Student: The target is a DUF4783 domain-containing protein from a Bacteroidota bacterium: MIIFYLAPGDKIKFYMGRVIKYLGVAILLGYGVSIWAEDGLPVLPGEVISAMKSGNASLLARYFNSSIELEIMGKDAIYSKSQAEMIMKDFFSKNSPVNFTVRFEGGPENARYAVGTLATSRGNYRVNILIKDNLIHQLRIDRE

The starting binder is a nanobody: EVQLVESGGGLVQAGGSLRLSCVASGIISRFSVFAWYRQPPGNERDWVATITSIEDLYADSVKGRFTVSRDNAKNTLYLQMNSLEPEDTATYYCWDVWNEIWGQGTLVTVSS

Folding the sequences together gives this model.
């Protein structure tokens, strides 16, 4: 399994050394049918991406940790999952999403971070997501 | 906007230690995520370590030898490097993950 680490500014080649190590991984013999690692795995669960694209706060909240660090336009706090869901529902009602694009992602498999662009009816937003054990622990949204 | 300035690089013998600093010109919040990368001569930048609000993350090659930390009162991030090896020779960069801003780098040379 190759862990996909992205550098800013589309510097994908910073991580090509890890991708190119496929032969090195194959020599270890301990990897069985998984000796050929795939190109980087998605950092974000597909449903998180779908929820952002569609403005579906309840779907997004299924991935919230019980306690989540949430920041929207510079106002930050730690919320319960249900509070964060209500805040996101309000945000999406005022900023109808058109698209969501992940620009880069990194971190080890069980603690990942991603930066994306949320295009909405009211303009573009930078979205920062910190995921640990498949749950969102931090979500930040700022005007781009 | 945040600007990052690394310092503390220099020449050190194998087995030695160095502490790198990264001073941010803007406000560092408890929610900030910062990373250290290094670029060995003639090679690409490699990930070294990341500080998050939840935990600190390390590349396998530096675990047990390197430690990251932050001092929010000073808007400063640190990389403590112990048991240095010649393979650790590189320009070390601080990176603000959320704001996508790189520092200018500080050179570390580890002699055998």
């Amino acid at each position: 399994m190759i862990i996909f680490y992205l550098a800013p500014g589309d510097k994908i080649k910073f991580y090509m050394g890890r991708v190119i190590k496929y032969l090195g991984v194959a020599i270890l013999l301990g990897y069985g049918v998984s000796i050929w690692a795939e190109d980087g795995l998605p950092v974000l669960p597909g449903e998180v991406i779908s929820a952002m694209k569609s403005g579906n706060a309840s779907l997004l909240a299924r991935y919230f940790n019980s306690s989540i660090e949430l920041e929207i336009m510079g106002k930050d706090a730690i919320y319960s999952k249900s509070q964060a869901e209500m805040i996101m529902k309000d945000f999406f009602s005022k900023n109808s999403p058109v698209n969501f694009t992940v620009r880069f992602e990194g971190g080890p498999e069980n603690a990942r971070y991603a930066v994306g662009t949320l295009a909405t009816s009211r303009g573009n937003y930078r979205v920062n997501i910190l995921i640990k054990d498949n749950l969102i622990h931090q979500l930040r949204i700022d005007r781009e | 906007e945040v600007q990052l300035v690394e310092s503390g690089g220099g020449l050190v013998q194998a087995g030695g230690s160095l502490r790198l600093s990264c001073v941010a010109s803007g406000i560092i919040s408890r929610f900030s995520v910062f990373a250290w990368y290094r670029q060995p001569p003639g090679n690409e930048r490699d990930w070294v370590a990341t500080i998050t609000s939840i935990e600190d993350l390390y590349a396998d090659s530096v675990k047990g030898r390197f430690t990251v930390s932050r001092d929010n009162a000073k808007n400063t991030l640190y990389l403590q490097m112990n048991s240095l090896e010649p393979e650790d020779t590189a320009t070390y960069y601080c990176w603000d993950v959320w704001n996508e801003i790189w520092g200018q780098g500080t050179l570390v040379t580890v002699s055998s």

Where do they meet?

Tutor: Mostly on the target's strands. Binder CDR1 faces acidic Glu69 and Asp76, CDR2 covers Leu130, Lys132 and His137, and CDR3 lies against Phe104, Tyr113 and Arg140. Numbering is sequential along each chain, not an antibody scheme. All structures and outcomes here are computed, with no affinity measured. Each candidate carries binder swaps and is compared with the parent, the best design so far.

Student: What does Phe31Thr + Glu100Gln do?

Tutor: Predicted affinity increases, so this becomes the parent. In CDR1, threonine keeps phenylalanine's contacts and adds a hydrogen bond to target Glu71, plausibly suiting this acidic patch. Binder Arg30 gains a salt bridge to Glu69. In CDR3, glutamine gives up bridges to target Arg103 and Arg126. Neither swap can take sole credit.

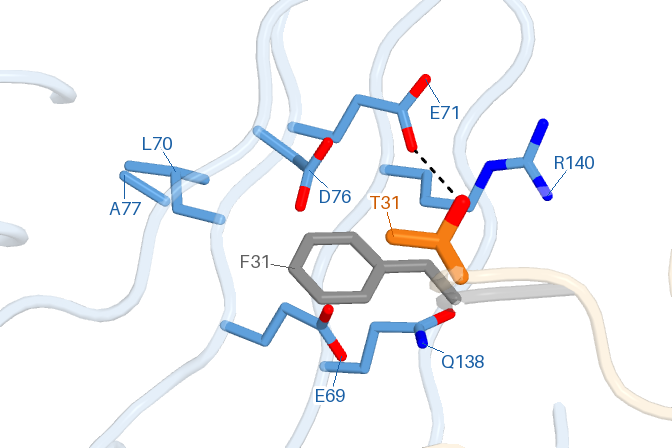
Phe31Thr near target Glu69, Glu71 and Asp76, with the old side chain gray, the new orange and target residues blue. In every panel, a dashed line is a polar contact in that particular model; the description keeps to bonds found in a majority of the models.

Student: And Thr31Tyr + Ile54Tyr?

Tutor: This is expected to reduce affinity sharply. Thr31 had bonded to target Glu71, and Ile54 in CDR2 had touched target His137. Two large rings may crowd the site, but with no reliable placement of the binder, contacts cannot tell us.

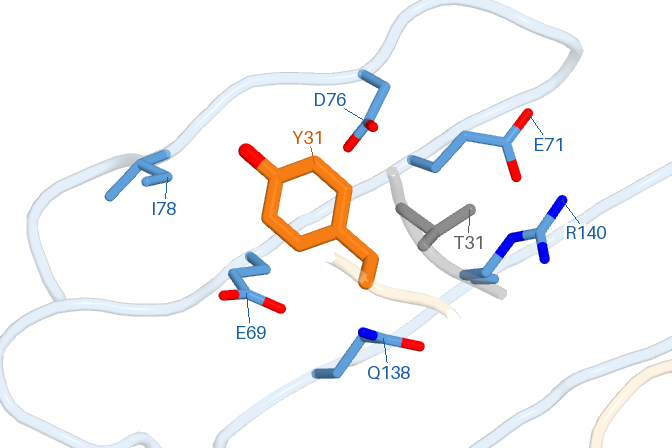
Thr31Tyr beside target Glu69, Glu71 and Asp76.

Student: What about Glu55Phe in CDR2?

Tutor: It is expected to enhance affinity and is carried forward. Glutamate formed a salt bridge with target Lys132; phenylalanine rests against Leu130, Lys132 and His137 as the binder repositions. Covering their nonpolar surfaces seems worth more than the charge pair.

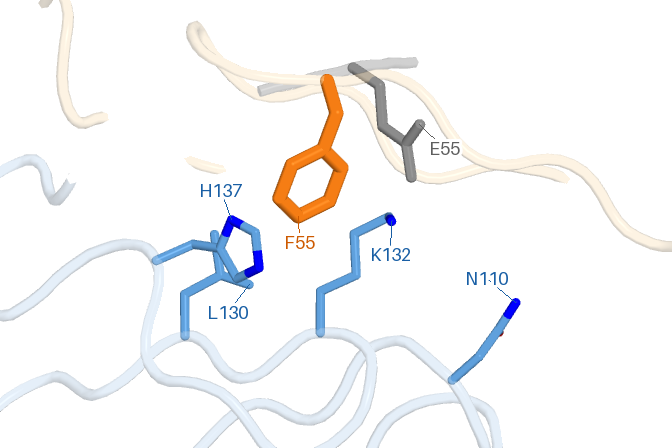
Glu55Phe with target Leu130, Lys132 and His137.

Student: How does Arg30Tyr + Thr50Val fare?

Tutor: Predicted affinity decreases steeply. Arginine's salt bridges to target Glu69 and Asp76 vanish, and tyrosine hardly reaches either. In CDR2, valine still touches target Tyr113 but lacks threonine's hydrogen-bonding hydroxyl. Either loss could contribute.

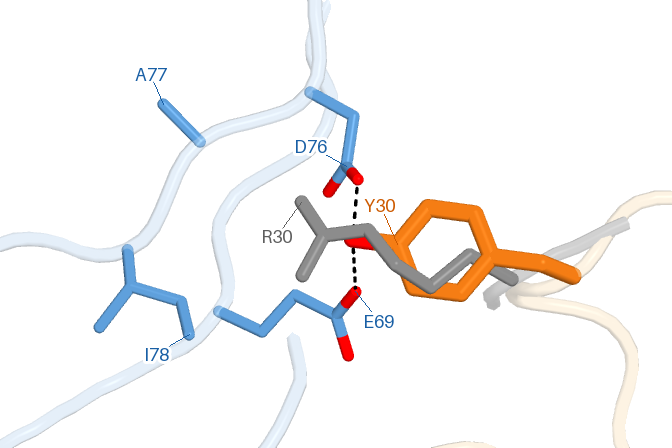
Arg30Tyr near target Glu69 and Asp76.

Student: And Gln100Met?

Tutor: Predicted affinity decreases. Methionine extends glutamine's contact with target Phe104 to Arg103 and Val115, but binder Thr50 loses its bond to Tyr113 and other contacts rearrange. Extra local packing apparently does not compensate.

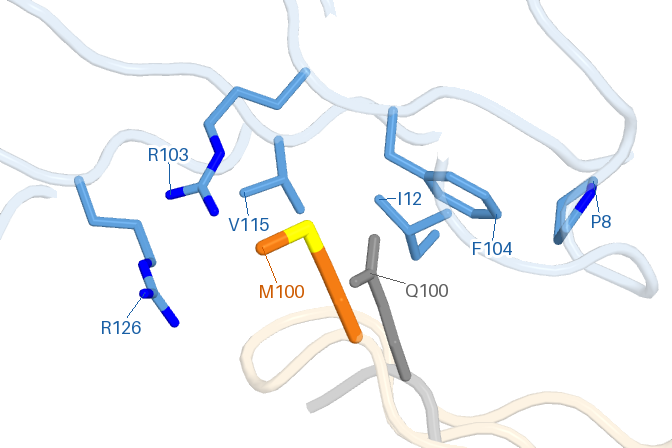
Gln100Met among target Arg103, Phe104 and Val115.

Student: What happens with Val33Ile + Leu57Val?

Tutor: Together they are expected to enhance affinity, giving a new parent. Isoleucine in CDR1 keeps target Tyr113 and also reaches Leu130, a hydrophobic match. The shorter valine in CDR2 keeps Asn110 and Ala111 but leaves Lys132. Binder Ser29, Ser32 and Ser53 gain hydrogen bonds to target Glu71, Arg140 and Gln138, respectively, so the benefit may be widely spread.

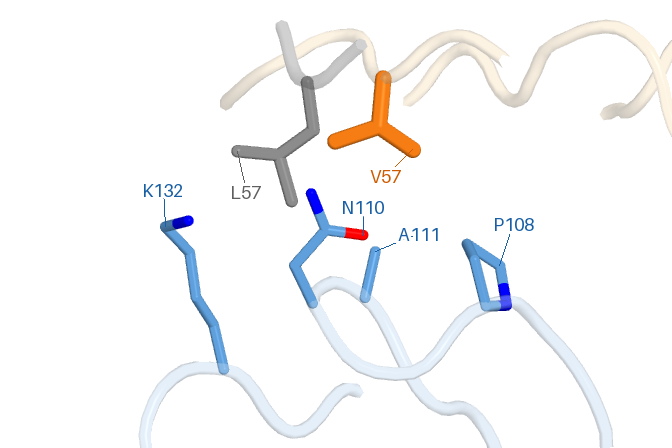
Leu57Val beside target Asn110, Ala111 and Lys132.

Student: And Ser32Arg + Ile54Val?

Tutor: Predicted affinity decreases greatly. Serine's hydrogen bond to target Arg140 gives way to two positive charges close together, which probably repel. Valine also only grazes target Glu69 and His137, where isoleucine sat snugly.

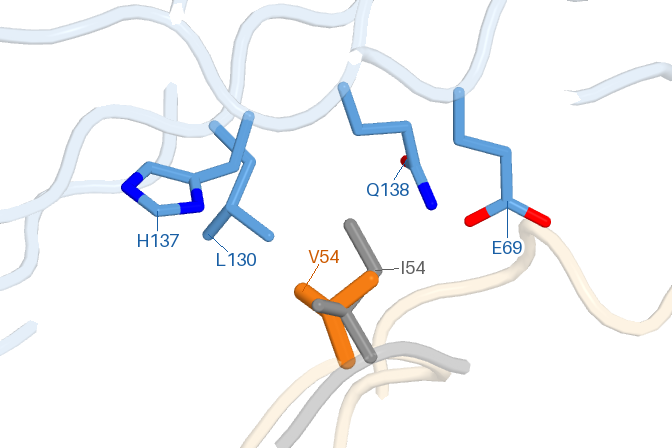
Ile54Val near target Glu69 and His137.

Student: What does Thr31Pro do?

Tutor: It is expected to reduce affinity. Proline keeps the backbone bond to target Gln138 but has no hydroxyl for Glu71. Binder Ser29 and Ser32 lose their bonds too, suggesting a disturbed CDR1 network.

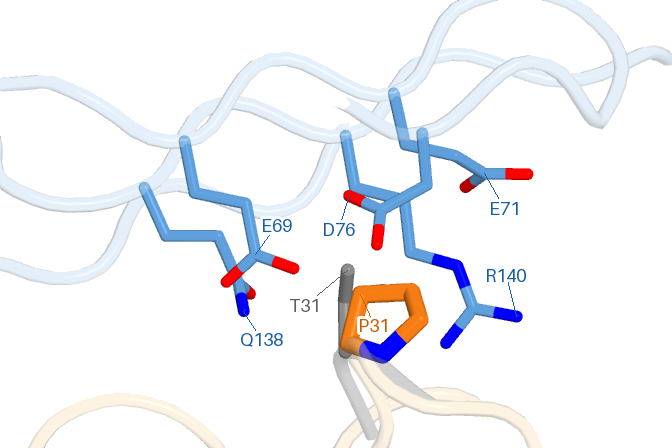
Thr31Pro with target Glu71, Asp76 and Gln138.

Student: And Ser29Gln, in the same loop?

Tutor: Predicted affinity decreases. The longer side chain bonds to target Arg140 instead of Glu71, while binder Ser32 and Ser53 lose their bonds to Arg140 and Gln138. Short serine seems to fit the network better.

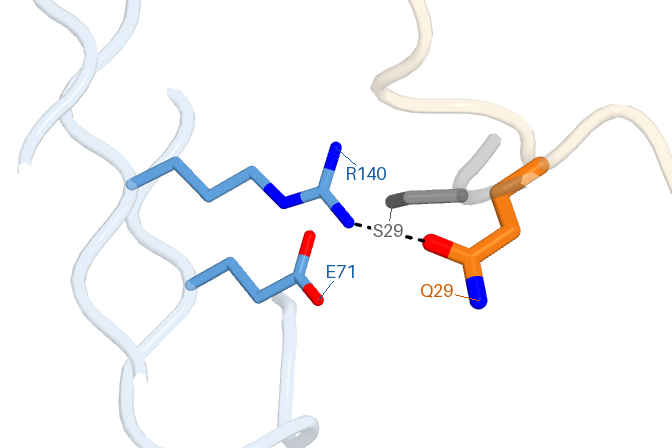
Ser29Gln with target Glu71 and Arg140.

Student: How about Ser53Gly + Phe55Val?

Tutor: Predicted affinity decreases sharply. Glycine cannot supply serine's hydrogen bonds to target Glu69 and Gln138. Valine retains Lys132 but loses phenylalanine's hold on Ala111, Leu130 and His137. The binder shifts, probably because CDR2 has lost both polar and nonpolar anchors.

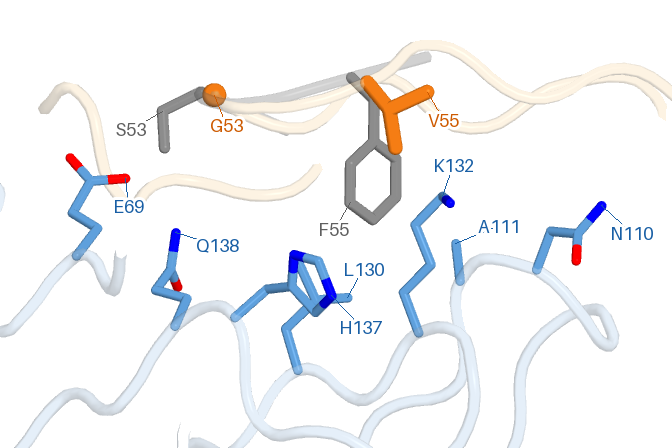
Ser53Gly + Phe55Val facing target Glu69, Leu130, Lys132 and Gln138.

Student: And Arg30Asn + Trp98Asp?

Tutor: Predicted affinity is essentially unchanged, and the parent stays. Asparagine forfeits the salt bridges to target Glu69 and Asp76. In CDR3, tryptophan lay against target Arg126, Asn128, Arg140 and Asp142; aspartate keeps its backbone bond to Arg126, hydrogen-bonds to Asn128 and forms a salt bridge with Arg140. In a shifted pose, these gains may offset the losses.

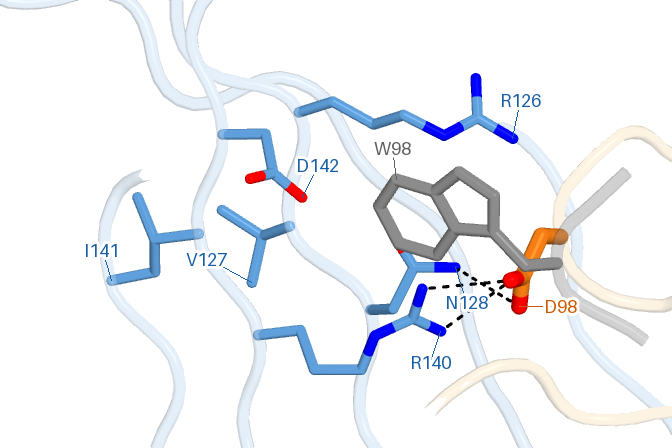
Trp98Asp with target Arg126, Asn128 and Arg140.

Student: What about Val57Ser + Trp98Met?

Tutor: The pair is expected to reduce affinity greatly. Serine scarcely meets target Asn110 and Ala111, which valine covered. Methionine touches only Asn128 and loses the backbone bond to Arg126, seemingly replacing tryptophan's broad face with too little.

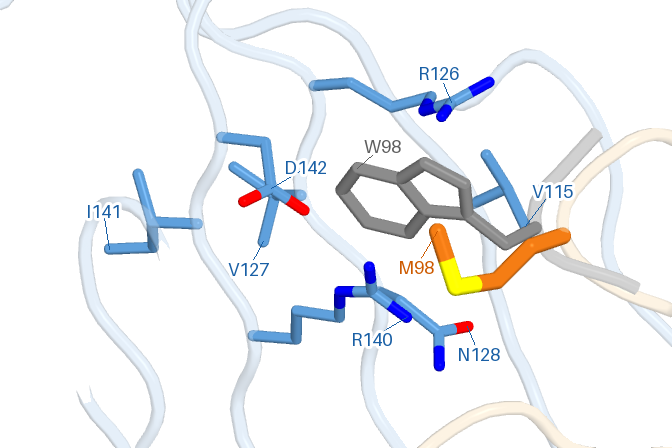
Trp98Met near target Arg126, Asn128 and Arg140.

Student: And Val97Leu in CDR3?

Tutor: Predicted affinity decreases. Leucine adds target Phe104 to valine's contact with Tyr113, but binder Ile33 leaves Tyr113, and Ser29 and Ser32 lose their bonds. The extra bulk may nudge CDR1 aside.

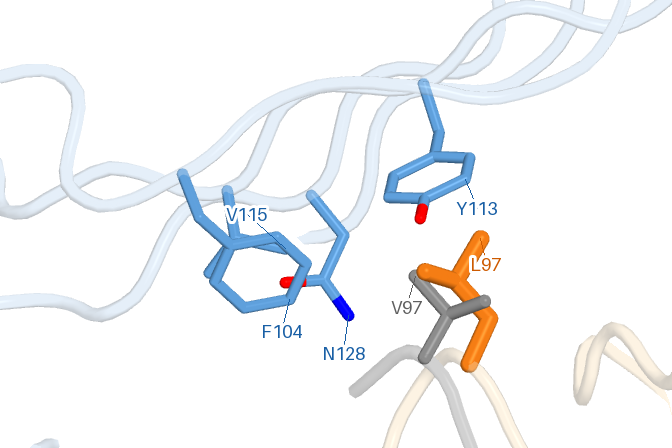
Val97Leu beside target Phe104 and Tyr113.

Student: How does Ile54Arg + Trp98Phe fare?

Tutor: It is expected to reduce affinity. Arginine gains hydrogen bonds to target Ser67 but leaves His137. Phenylalanine keeps the Arg126 backbone bond while turning from Arg140 and Asp142 toward Tyr113 and Val115. The binder moves and CDR1 loses bonds, which may outweigh the additions.

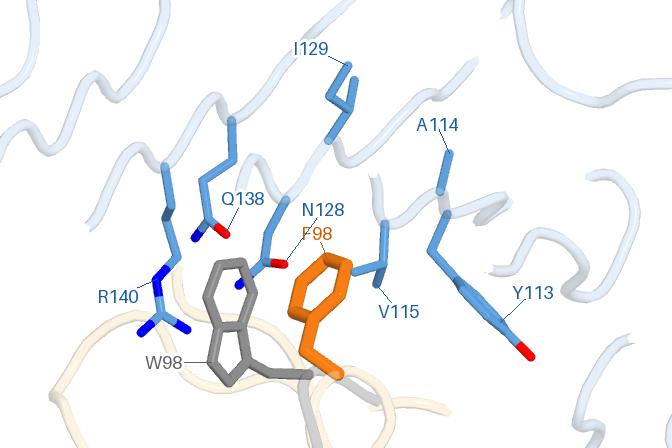
Trp98Phe among target Tyr113, Val115 and Asn128.

Student: And Trp95Met in CDR3?

Tutor: Predicted affinity holds about level, so the parent remains. Methionine touches target Phe104 just as tryptophan did, although the pose shifts and CDR1 contacts reshuffle. A nonaromatic hydrophobic side chain appears sufficient here.

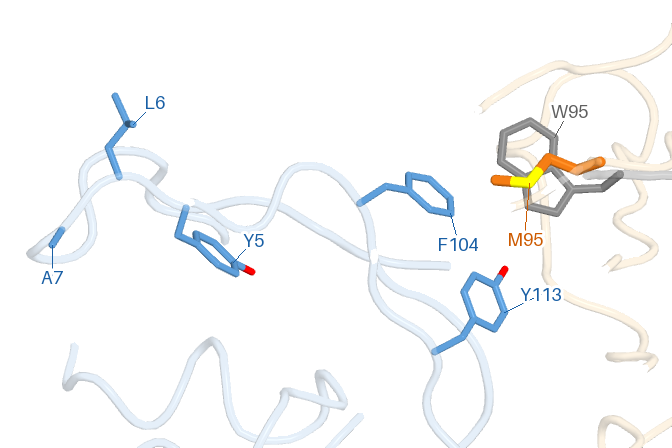
Trp95Met next to target Phe104.

Student: What does Ser53Val + Phe55Leu do?

Tutor: Predicted affinity decreases steeply. Valine offers no hydrogen bonds to target Glu69 and Gln138, and leucine keeps only Lys132 among phenylalanine's partners. Hydrophobicity alone seems not to replace a hydroxyl and a ring, though their shares remain unresolved.

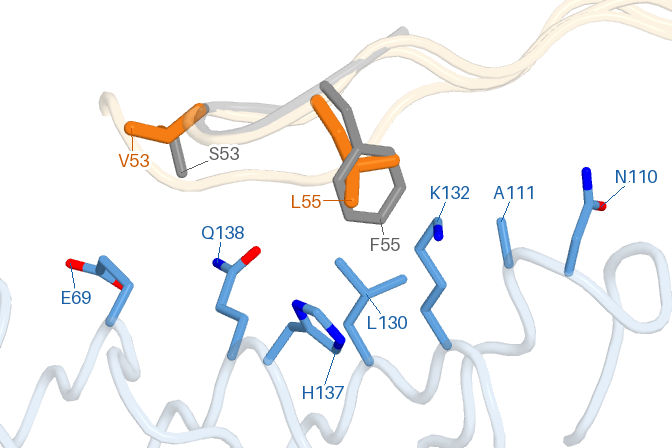
Ser53Val + Phe55Leu facing target Glu69, Leu130, Lys132 and Gln138.

Student: And Thr50Val + Trp98Phe?

Tutor: This is expected to reduce affinity. Valine meets target Pro108, which threonine only brushed, and Ala111. Phenylalanine keeps Asn128 and Arg140 and adds Val115 and Ile129, but leaves Asp142. Binder Ser32 and Ser53 lose hydrogen bonds, perhaps canceling the new packing.

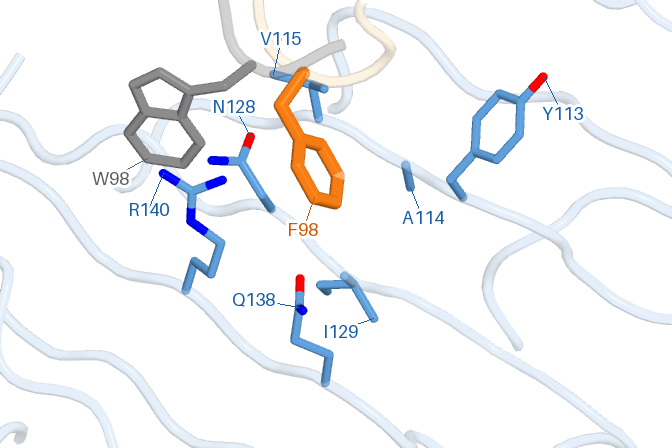
Trp98Phe near target Val115, Asn128 and Arg140.

Student: Which design comes out best overall?

Tutor: The one carrying Phe31Thr + Val33Ile + Glu55Phe + Leu57Val + Glu100Gln, with a confidently modelled interface and predicted affinity far above the start: EVQLVESGGGLVQAGGSLRLSCVASGIISRTSIFAWYRQPPGNERDWVATITSIFDVYADSVKGRFTVSRDNAKNTLYLQMNSLEPEDTATYYCWDVWNQIWGQGTLVTVSS

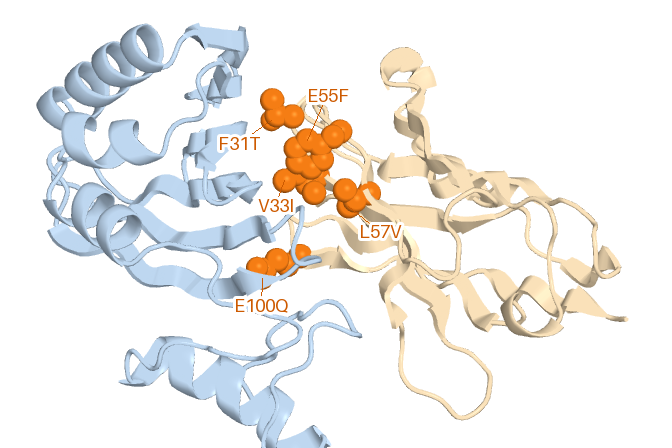
The final complex, target pale blue and binder pale orange, with changed side chains as orange spheres.

Student: So what does this target want?

Tutor: The predictions favor small hydroxyl side chains around its polar patch: binder Ser29 and Thr31 for target Glu71, Ser32 for Arg140, and Ser53 for Glu69 and Gln138. Binder Arg30 complements the acidic residues, though one candidate holds level without it.

Nearby, they favor fitted hydrophobic packing: binder Phe55 over target Leu130, Lys132 and His137, the clearest single gain, supported by Ile33, Ile54, Val57 and Val97. Binder position 95 accepts tryptophan or methionine, and 100 prefers glutamine to methionine. At 98, tryptophan's broad face and backbone bond to target Arg126 are favored, with aspartate a possible alternative seen only in a pair.

Avoid a positive charge at binder position 32, stripping 53 and 55 of their hydroxyl and ring together, and adding local contacts at the expense of the surrounding hydrogen bonds.